Target, an HMA domain-containing protein from unclassified Betaproteobacteria: MDSVEFKVEGLHCEGCVKSVTRMLSGVAGVEKVDVSLAEGKASVQFDPAQAGLPEFKRAVERAGFKCP

Starting design, an 89-residue minibinder: SPERRRLIERLRRIMARRSIEFLERNPELPHMSEEEAMKTIHELHSSLVNLVEREVPPEDNEAMNMAFELVFEHVRKVREYVERKRAQQ

The two are predicted to dock like this:
């Protein structure tokens, strides 16, 4: 299991956090997701054989948020 | 289940209406900075998430996934509309 933390721009409310959490949790190989509204960051624990940062950034962008 | 399908179709109609009303209430979106527009659009996003959480049984994971896909679809359509209007200026 690997862990990655990355910025998510546009996290302004609890609903945004819930959307990002659900989208990331749906990526194959993801075991745990923590999204911090206060820090504007997502932390993902995952199986590196199945997924990585590019997949997570795409998922977040699909939900309507930016990952610089 | 027929009940899940009816719920999802009702949510689809409600979200479409709310998205249109949101754009009508916020005609300045194409003139805002990207940051301000994103913040304003996320108000719609949060409203739609609240609708899903109120209407969808929390234990029905399939219905929740379908409902969140609707949220993403409508927020994406709103964002694409605003970008088109911005490009026309």

The target site comprises a loop bearing Gly10, His12 and Cys13, a helical stretch from Glu14 to Met23, and a second helix and loop spanning Arg62 to Lys66. The binder meets it with helices 2 and 3. All structures and binding effects are computed, not measured. Every change is in the binder, and each mutant is made from and compared with the reference, the best design so far.

## Mutant 1

E34K and E53G replace glutamates that form salt bridges with target Lys66 and Lys18, and M38K replaces a methionine grazing target Gly10. Predicted affinity falls. No reliable pose emerges, but a more positive binder plausibly suits this basic site poorly.

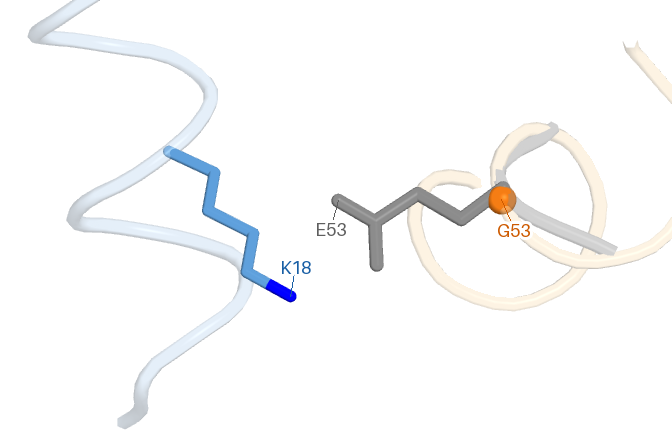
E53G overlaid on the reference pose near target Lys18, with the old side chain gray, the new residue orange and the target's residues blue. These views use one predicted model apiece and draw its polar contacts as dashes; a bond that most other predictions lack is treated as absent in the text.

## Mutant 2

H42N, H45N and E53R alter helix 2. His42 hydrogen-bonds to the target's Gly10 backbone and touches its His12, Cys16 and Phe65; His45 contacts target Ser19 and Phe65; Glu53 pairs with target Lys18. The combination is predicted to impair binding. Its placement is uncertain, though lost ring packing and charge repulsion could both contribute.

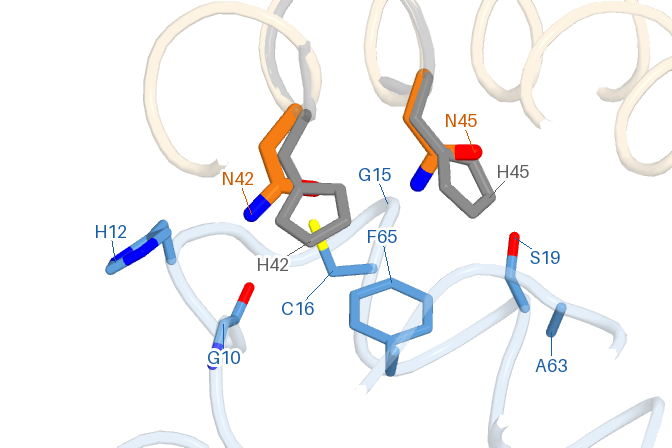
H42N and H45N overlaid on the reference pose near target Gly10, Cys16, Ser19 and Phe65.

## Mutant 3

H42N now accompanies M38W, beside target Gly10, and F68V, which removes a ring lying against target Ser19 and Arg22. The predicted effect is negative. The complex cannot be modelled confidently; the smaller residues may leave gaps.

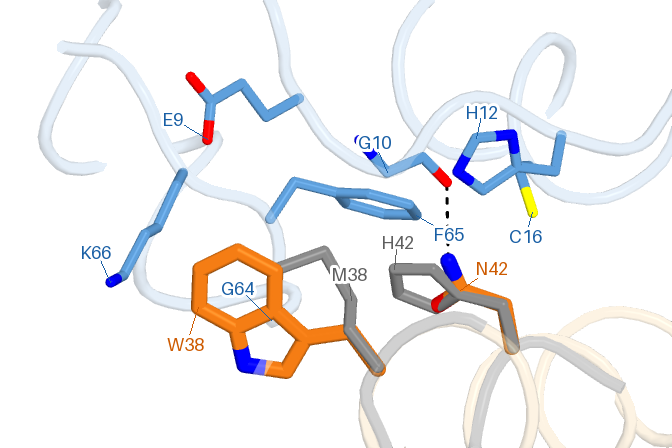
H42N and M38W with target Gly10, His12, Phe65 and Lys66.

## Mutant 4

E53K alone reverses the charge paired with target Lys18. It is predicted to be harmful. The pose is unresolved, but attraction probably gives way to repulsion between lysines.

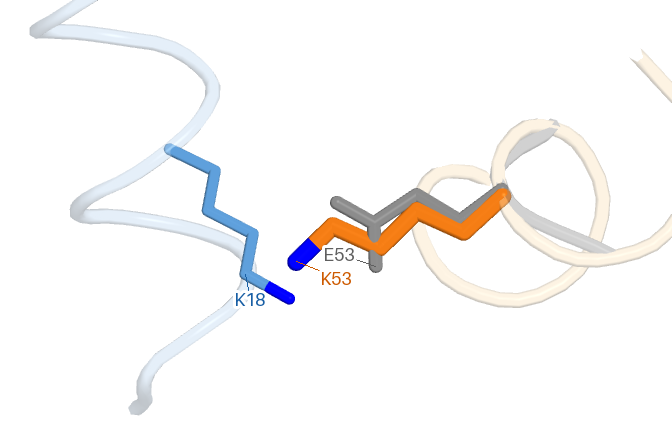
E53K overlaid on the reference pose beside target Lys18.

## Mutant 5

H45Q replaces the histidine that hydrogen-bonds to target Ser19 and rests on target Phe65. Predicted affinity rises, and this mutant becomes the reference. Gln45 keeps the Ser19 bond and adds one to the target's Ala63 backbone, while binder His42 gains one to the target's Gly64 backbone. The flexible amide, both donor and acceptor, seems well suited to linking the two parts of the site.

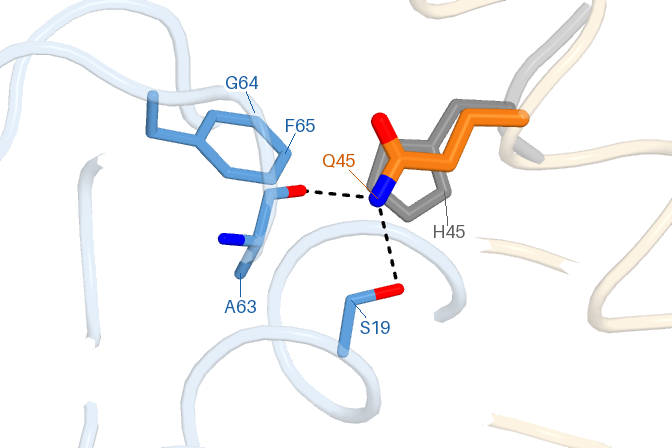
H45Q with target Ser19, Ala63, Gly64 and Phe65.

## Mutant 6

Q45M removes that amide, S46M replaces a serine skimming target Cys13 and Gly15, and V49Y enlarges a valine seated against target Gly15 and Lys18. Predicted affinity falls sharply. With no trustworthy pose, crowding near Gly15 and lost hydrogen bonds remain conjectures.

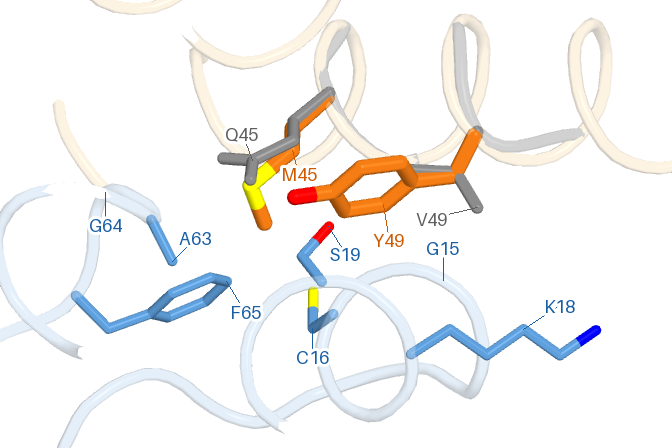
V49Y and Q45M overlaid on the reference pose near target Gly15, Lys18, Ser19 and Ala63.

## Mutant 7

N65D puts a charge where asparagine hydrogen-bonds to target Arg22. The change is predicted to be harmless but brings no clear gain, so it is not kept. Asp65 forms a salt bridge with Arg22, whose benefit may be offset by the cost of shedding water.

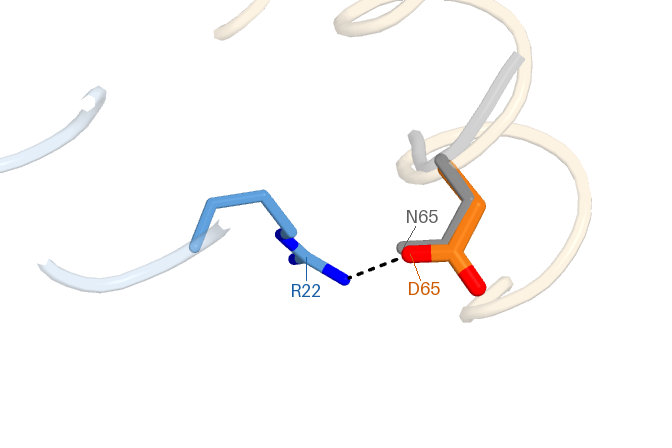
N65D with target Arg22.

## Mutant 8

M38S, V49Y and N61Y replace, respectively, residues touching target Lys66, resting on target Gly15 and Lys18, and hydrogen-bonding to target Arg22. Together they are predicted to impair binding severely. No dependable pose results. Tyr49 recurs from mutant 6, suggesting that it is too bulky, although it is never tested alone.

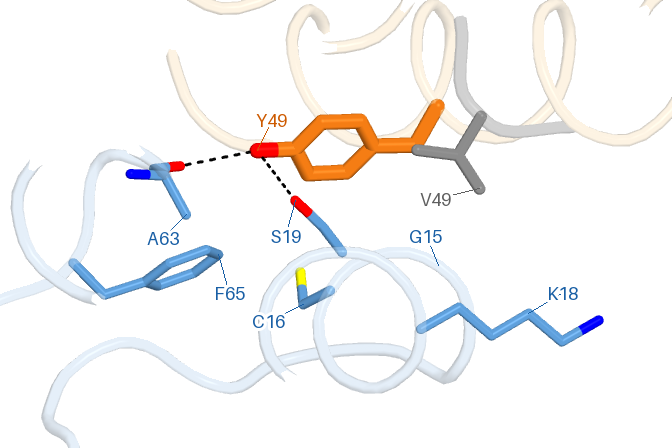
V49Y with target Gly15, Cys16, Lys18 and Ser19.

## Mutant 9

E24R reverses a charge on binder helix 1, at a residue with no lasting target contact. Predicted affinity is essentially unchanged, and the reference stands. Arg24 likewise stays clear of the target, and binder Met38 loses its contact with target Lys66 at no apparent cost.

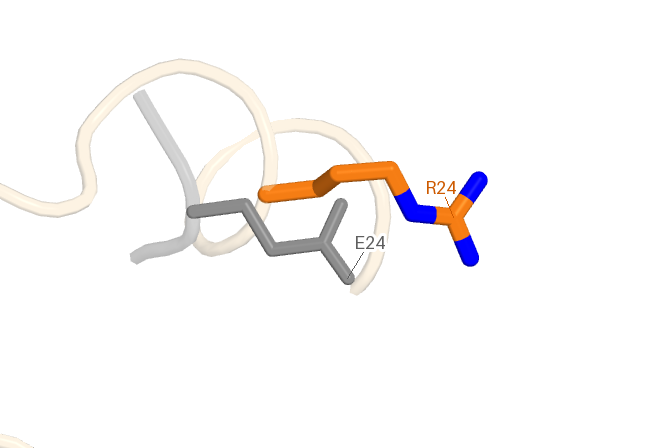
E24R, with no target residue near enough to be drawn.

## Mutant 10

S46D replaces the serine skimming target Cys13 and Gly15, V52A trims a residue outside the interface, and N65D returns opposite target Arg22. The set is predicted to improve binding, and all three changes enter the reference. Asp46 lies against Cys13 and hydrogen-bonds to the Gly15 backbone, Asp65 pairs with Arg22, and Ala52 makes no stable contact. Since N65D alone is neutral, Asp46 is the likeliest contributor: carboxylates suit the free backbone NH groups at the start of a helix.

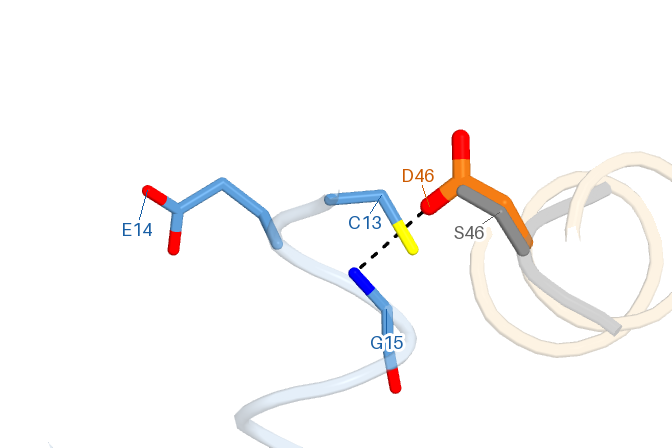
S46D with target Cys13, Glu14 and Gly15.

## Mutant 11

Q45M removes the amide bonded to target Ser19 and Ala63, D65N neutralizes the partner of target Arg22, and K77M alters a residue off the interface. The mutant's predicted affinity falls. Met45 retains only packing against target Phe65, Asn65 hydrogen-bonds to Arg22, and Met77 remains uninvolved. The missing Gln45 hydrogen bonds are the probable cause.

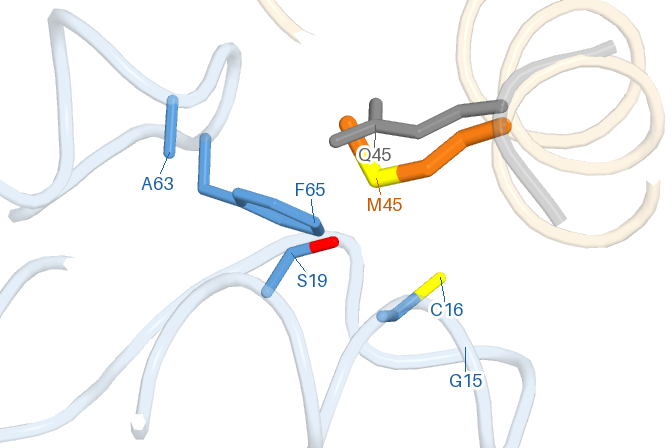
Q45M with target Ser19, Ala63 and Phe65.

## Mutant 12

D46S alone removes the aspartate that engages target Cys13 and the Gly15 backbone. This reversion is predicted to be harmful. Ser46 only brushes those residues, and a salt bridge regained between binder Glu34 and target Lys66 does not compensate. This supports crediting Asp46 in mutant 10.

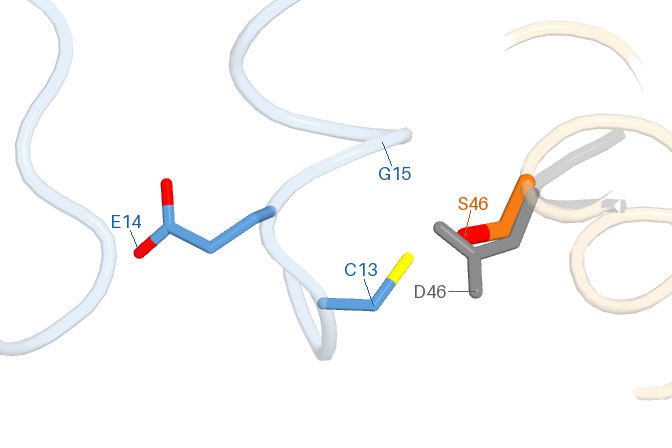
D46S with target Cys13, Glu14 and Gly15.

## Mutant 13

D46I sets a branched hydrocarbon where the aspartate meets target Cys13 and Gly15. The predicted effect is strongly negative, and the binder's position becomes uncertain. Unlike aspartate or serine, isoleucine cannot accept a hydrogen bond, and it may crowd the target backbone.

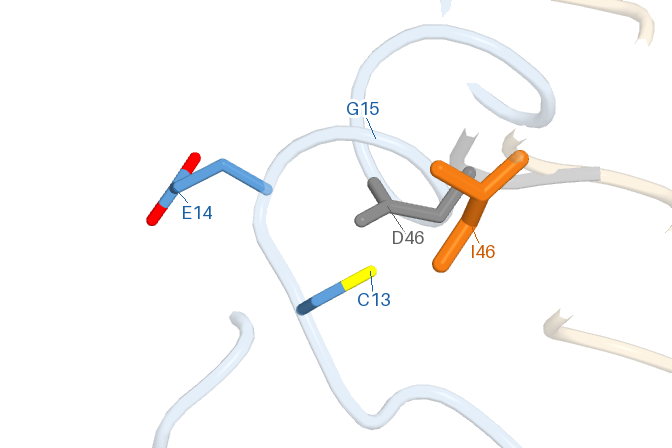
D46I with target Cys13, Glu14 and Gly15.

## Mutant 14

Q45H, D46S and D65N revert the residues bonded to target Ser19 and Ala63, to Gly15, and to Arg22, respectively. Predicted affinity falls steeply. The Ala63 and Gly15 backbone bonds vanish, and the salt bridge becomes a hydrogen bond. Binder His42 loses its bond to target Gly64 and touches Gly10 instead, while binder Asn61 and Phe68 release target Arg22 and Lys18. The loss exceeds that of D46S alone, suggesting that the polar contacts add up.

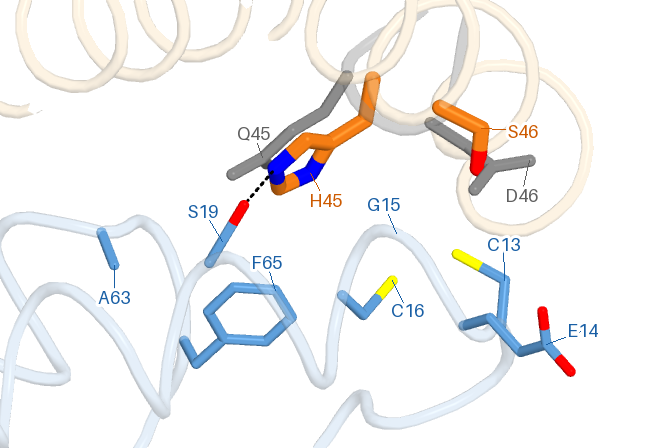
Q45H and D46S with target Cys13, Gly15, Ser19 and Ala63.

## Mutant 15

F72I replaces a ring lying on target Ser19, Met23 and Ala63; H31N, in a loop, and V75A, in helix 3, alter residues without persistent target contacts. Predicted affinity rises markedly, and all three are carried forward. Ile72 touches just Met23 and Ala63, while binder Gln45 leaves target Phe65 and binder Asn61 loses its bond to target Arg22. These contacts do not explain the gain. Smaller side chains might let helix 3 seat better, but no change is isolated.

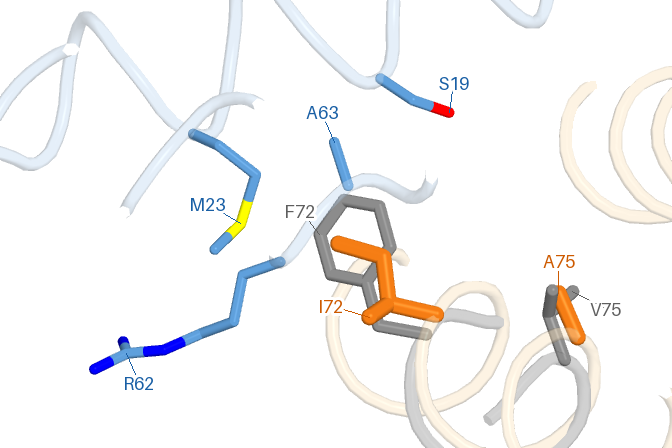
F72I and V75A with target Ser19, Met23, Arg62 and Ala63.

## Mutant 16

V49R replaces the valine against target Gly15 and Lys18, D65P the partner of target Arg22, and F68W the ring spanning target Lys18, Ser19 and Arg22. The trio is predicted to be very harmful. Arg49 bonds to the Gly15 backbone but approaches the like-charged Lys18, Pro65 loses contact, and Trp68 trades Lys18 for target Met23. Binder Gln45 loses its Ser19 bond, and Asp46 its Gly15 bond and packing on target Cys13. Repulsion, bulk and helix distortion by proline may all contribute.

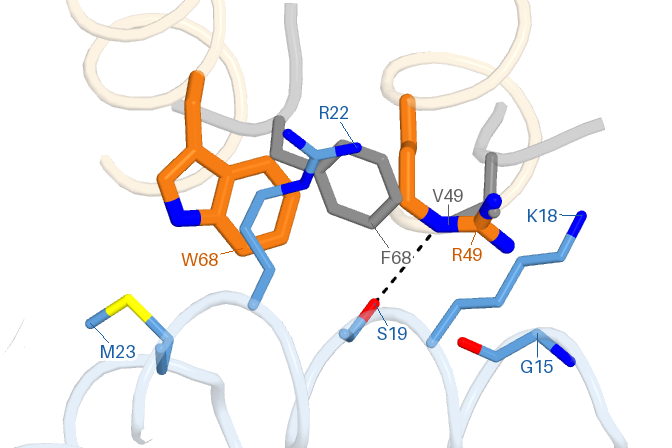
F68W and V49R with target Gly15, Lys18, Ser19, Arg22 and Met23.

## Mutant 17

D46S again removes the aspartate at target Cys13 and Gly15, now with S47R and R54E at positions lacking steady contacts. These changes are predicted to impair binding. Ser46 touches Cys13 without bonding to Gly15, and neither new charge engages the target. As in mutant 12, the lost backbone bond is probably responsible.

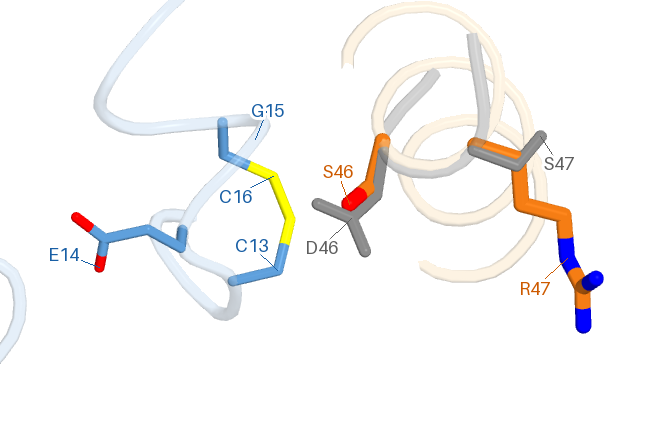
D46S and S47R with target Cys13, Glu14, Gly15 and Cys16.

## Mutant 18

H42I replaces the histidine contacting target Cys16, Gly64 and Phe65, D46M the aspartate at target Cys13 and Gly15, and V49L the valine on target Gly15 and Lys18. The predicted effect is large and negative. No convincing pose is found; nonpolar side chains presumably forfeit the hydrogen bonds to the target backbone.

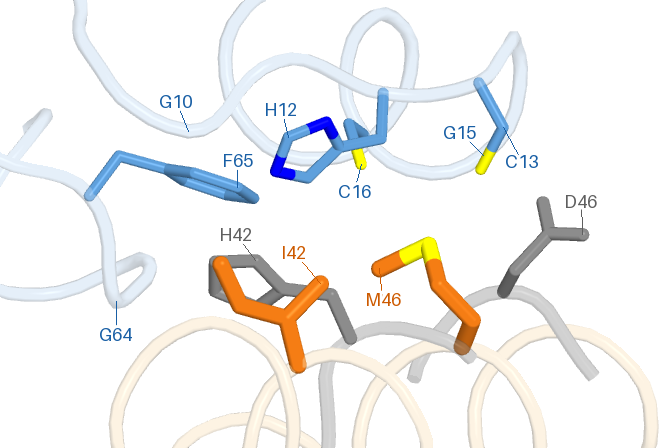
H42I and D46M with target Cys13, Gly15, Cys16, Gly64 and Phe65.

## Final design and target preferences

The best design is mutant 15: SPERRRLIERLRRIMARRSIEFLERNPELPNMSEEEAMKTIHELQDSLVNLAEREVPPEDNEAMDMAFELVIEHARKVREYVERKRAQQ

It carries H31N, H45Q, S46D, V52A, N65D, F72I and V75A. Its interface is confidently modelled, and its predicted binding is far better than that of the starting design.

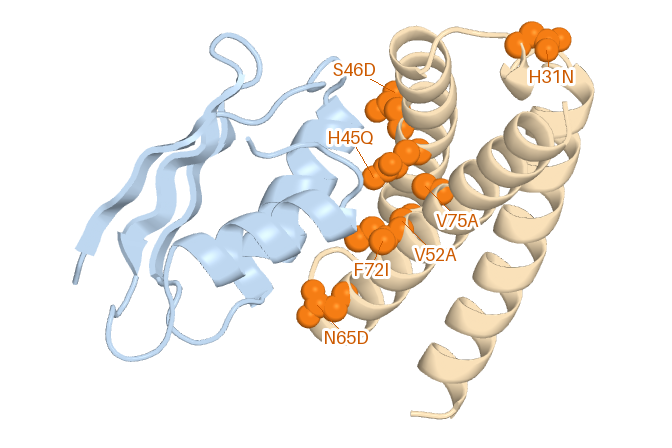
The final complex, with the target pale blue, the binder pale orange and side chains differing from the start as orange spheres.

The predictions favor polar side chains on binder helix 2 that reach the target backbone: Gln45 linking Ala63 with Ser19, and Asp46 at Gly15. They also favor an acid at binder position 53, opposite target Lys18. Single changes support all three.

Evidence from combined changes favors keeping binder His42 against target Cys16, Gly64 and Phe65, and a compact Val49 over target Gly15. On helix 3, the preferred design lays Phe68 across target Lys18, Ser19 and Arg22, and Ile72 on target Met23 and Ala63. Binder Glu34 and Asp65 pair with target Lys66 and Arg22, although asparagine at 65 fares about equally. The predictions disfavor positive charge near target Lys18, bulk at binder position 49, nonpolar replacements at 42, 45 and 46, and probably proline within helix 3.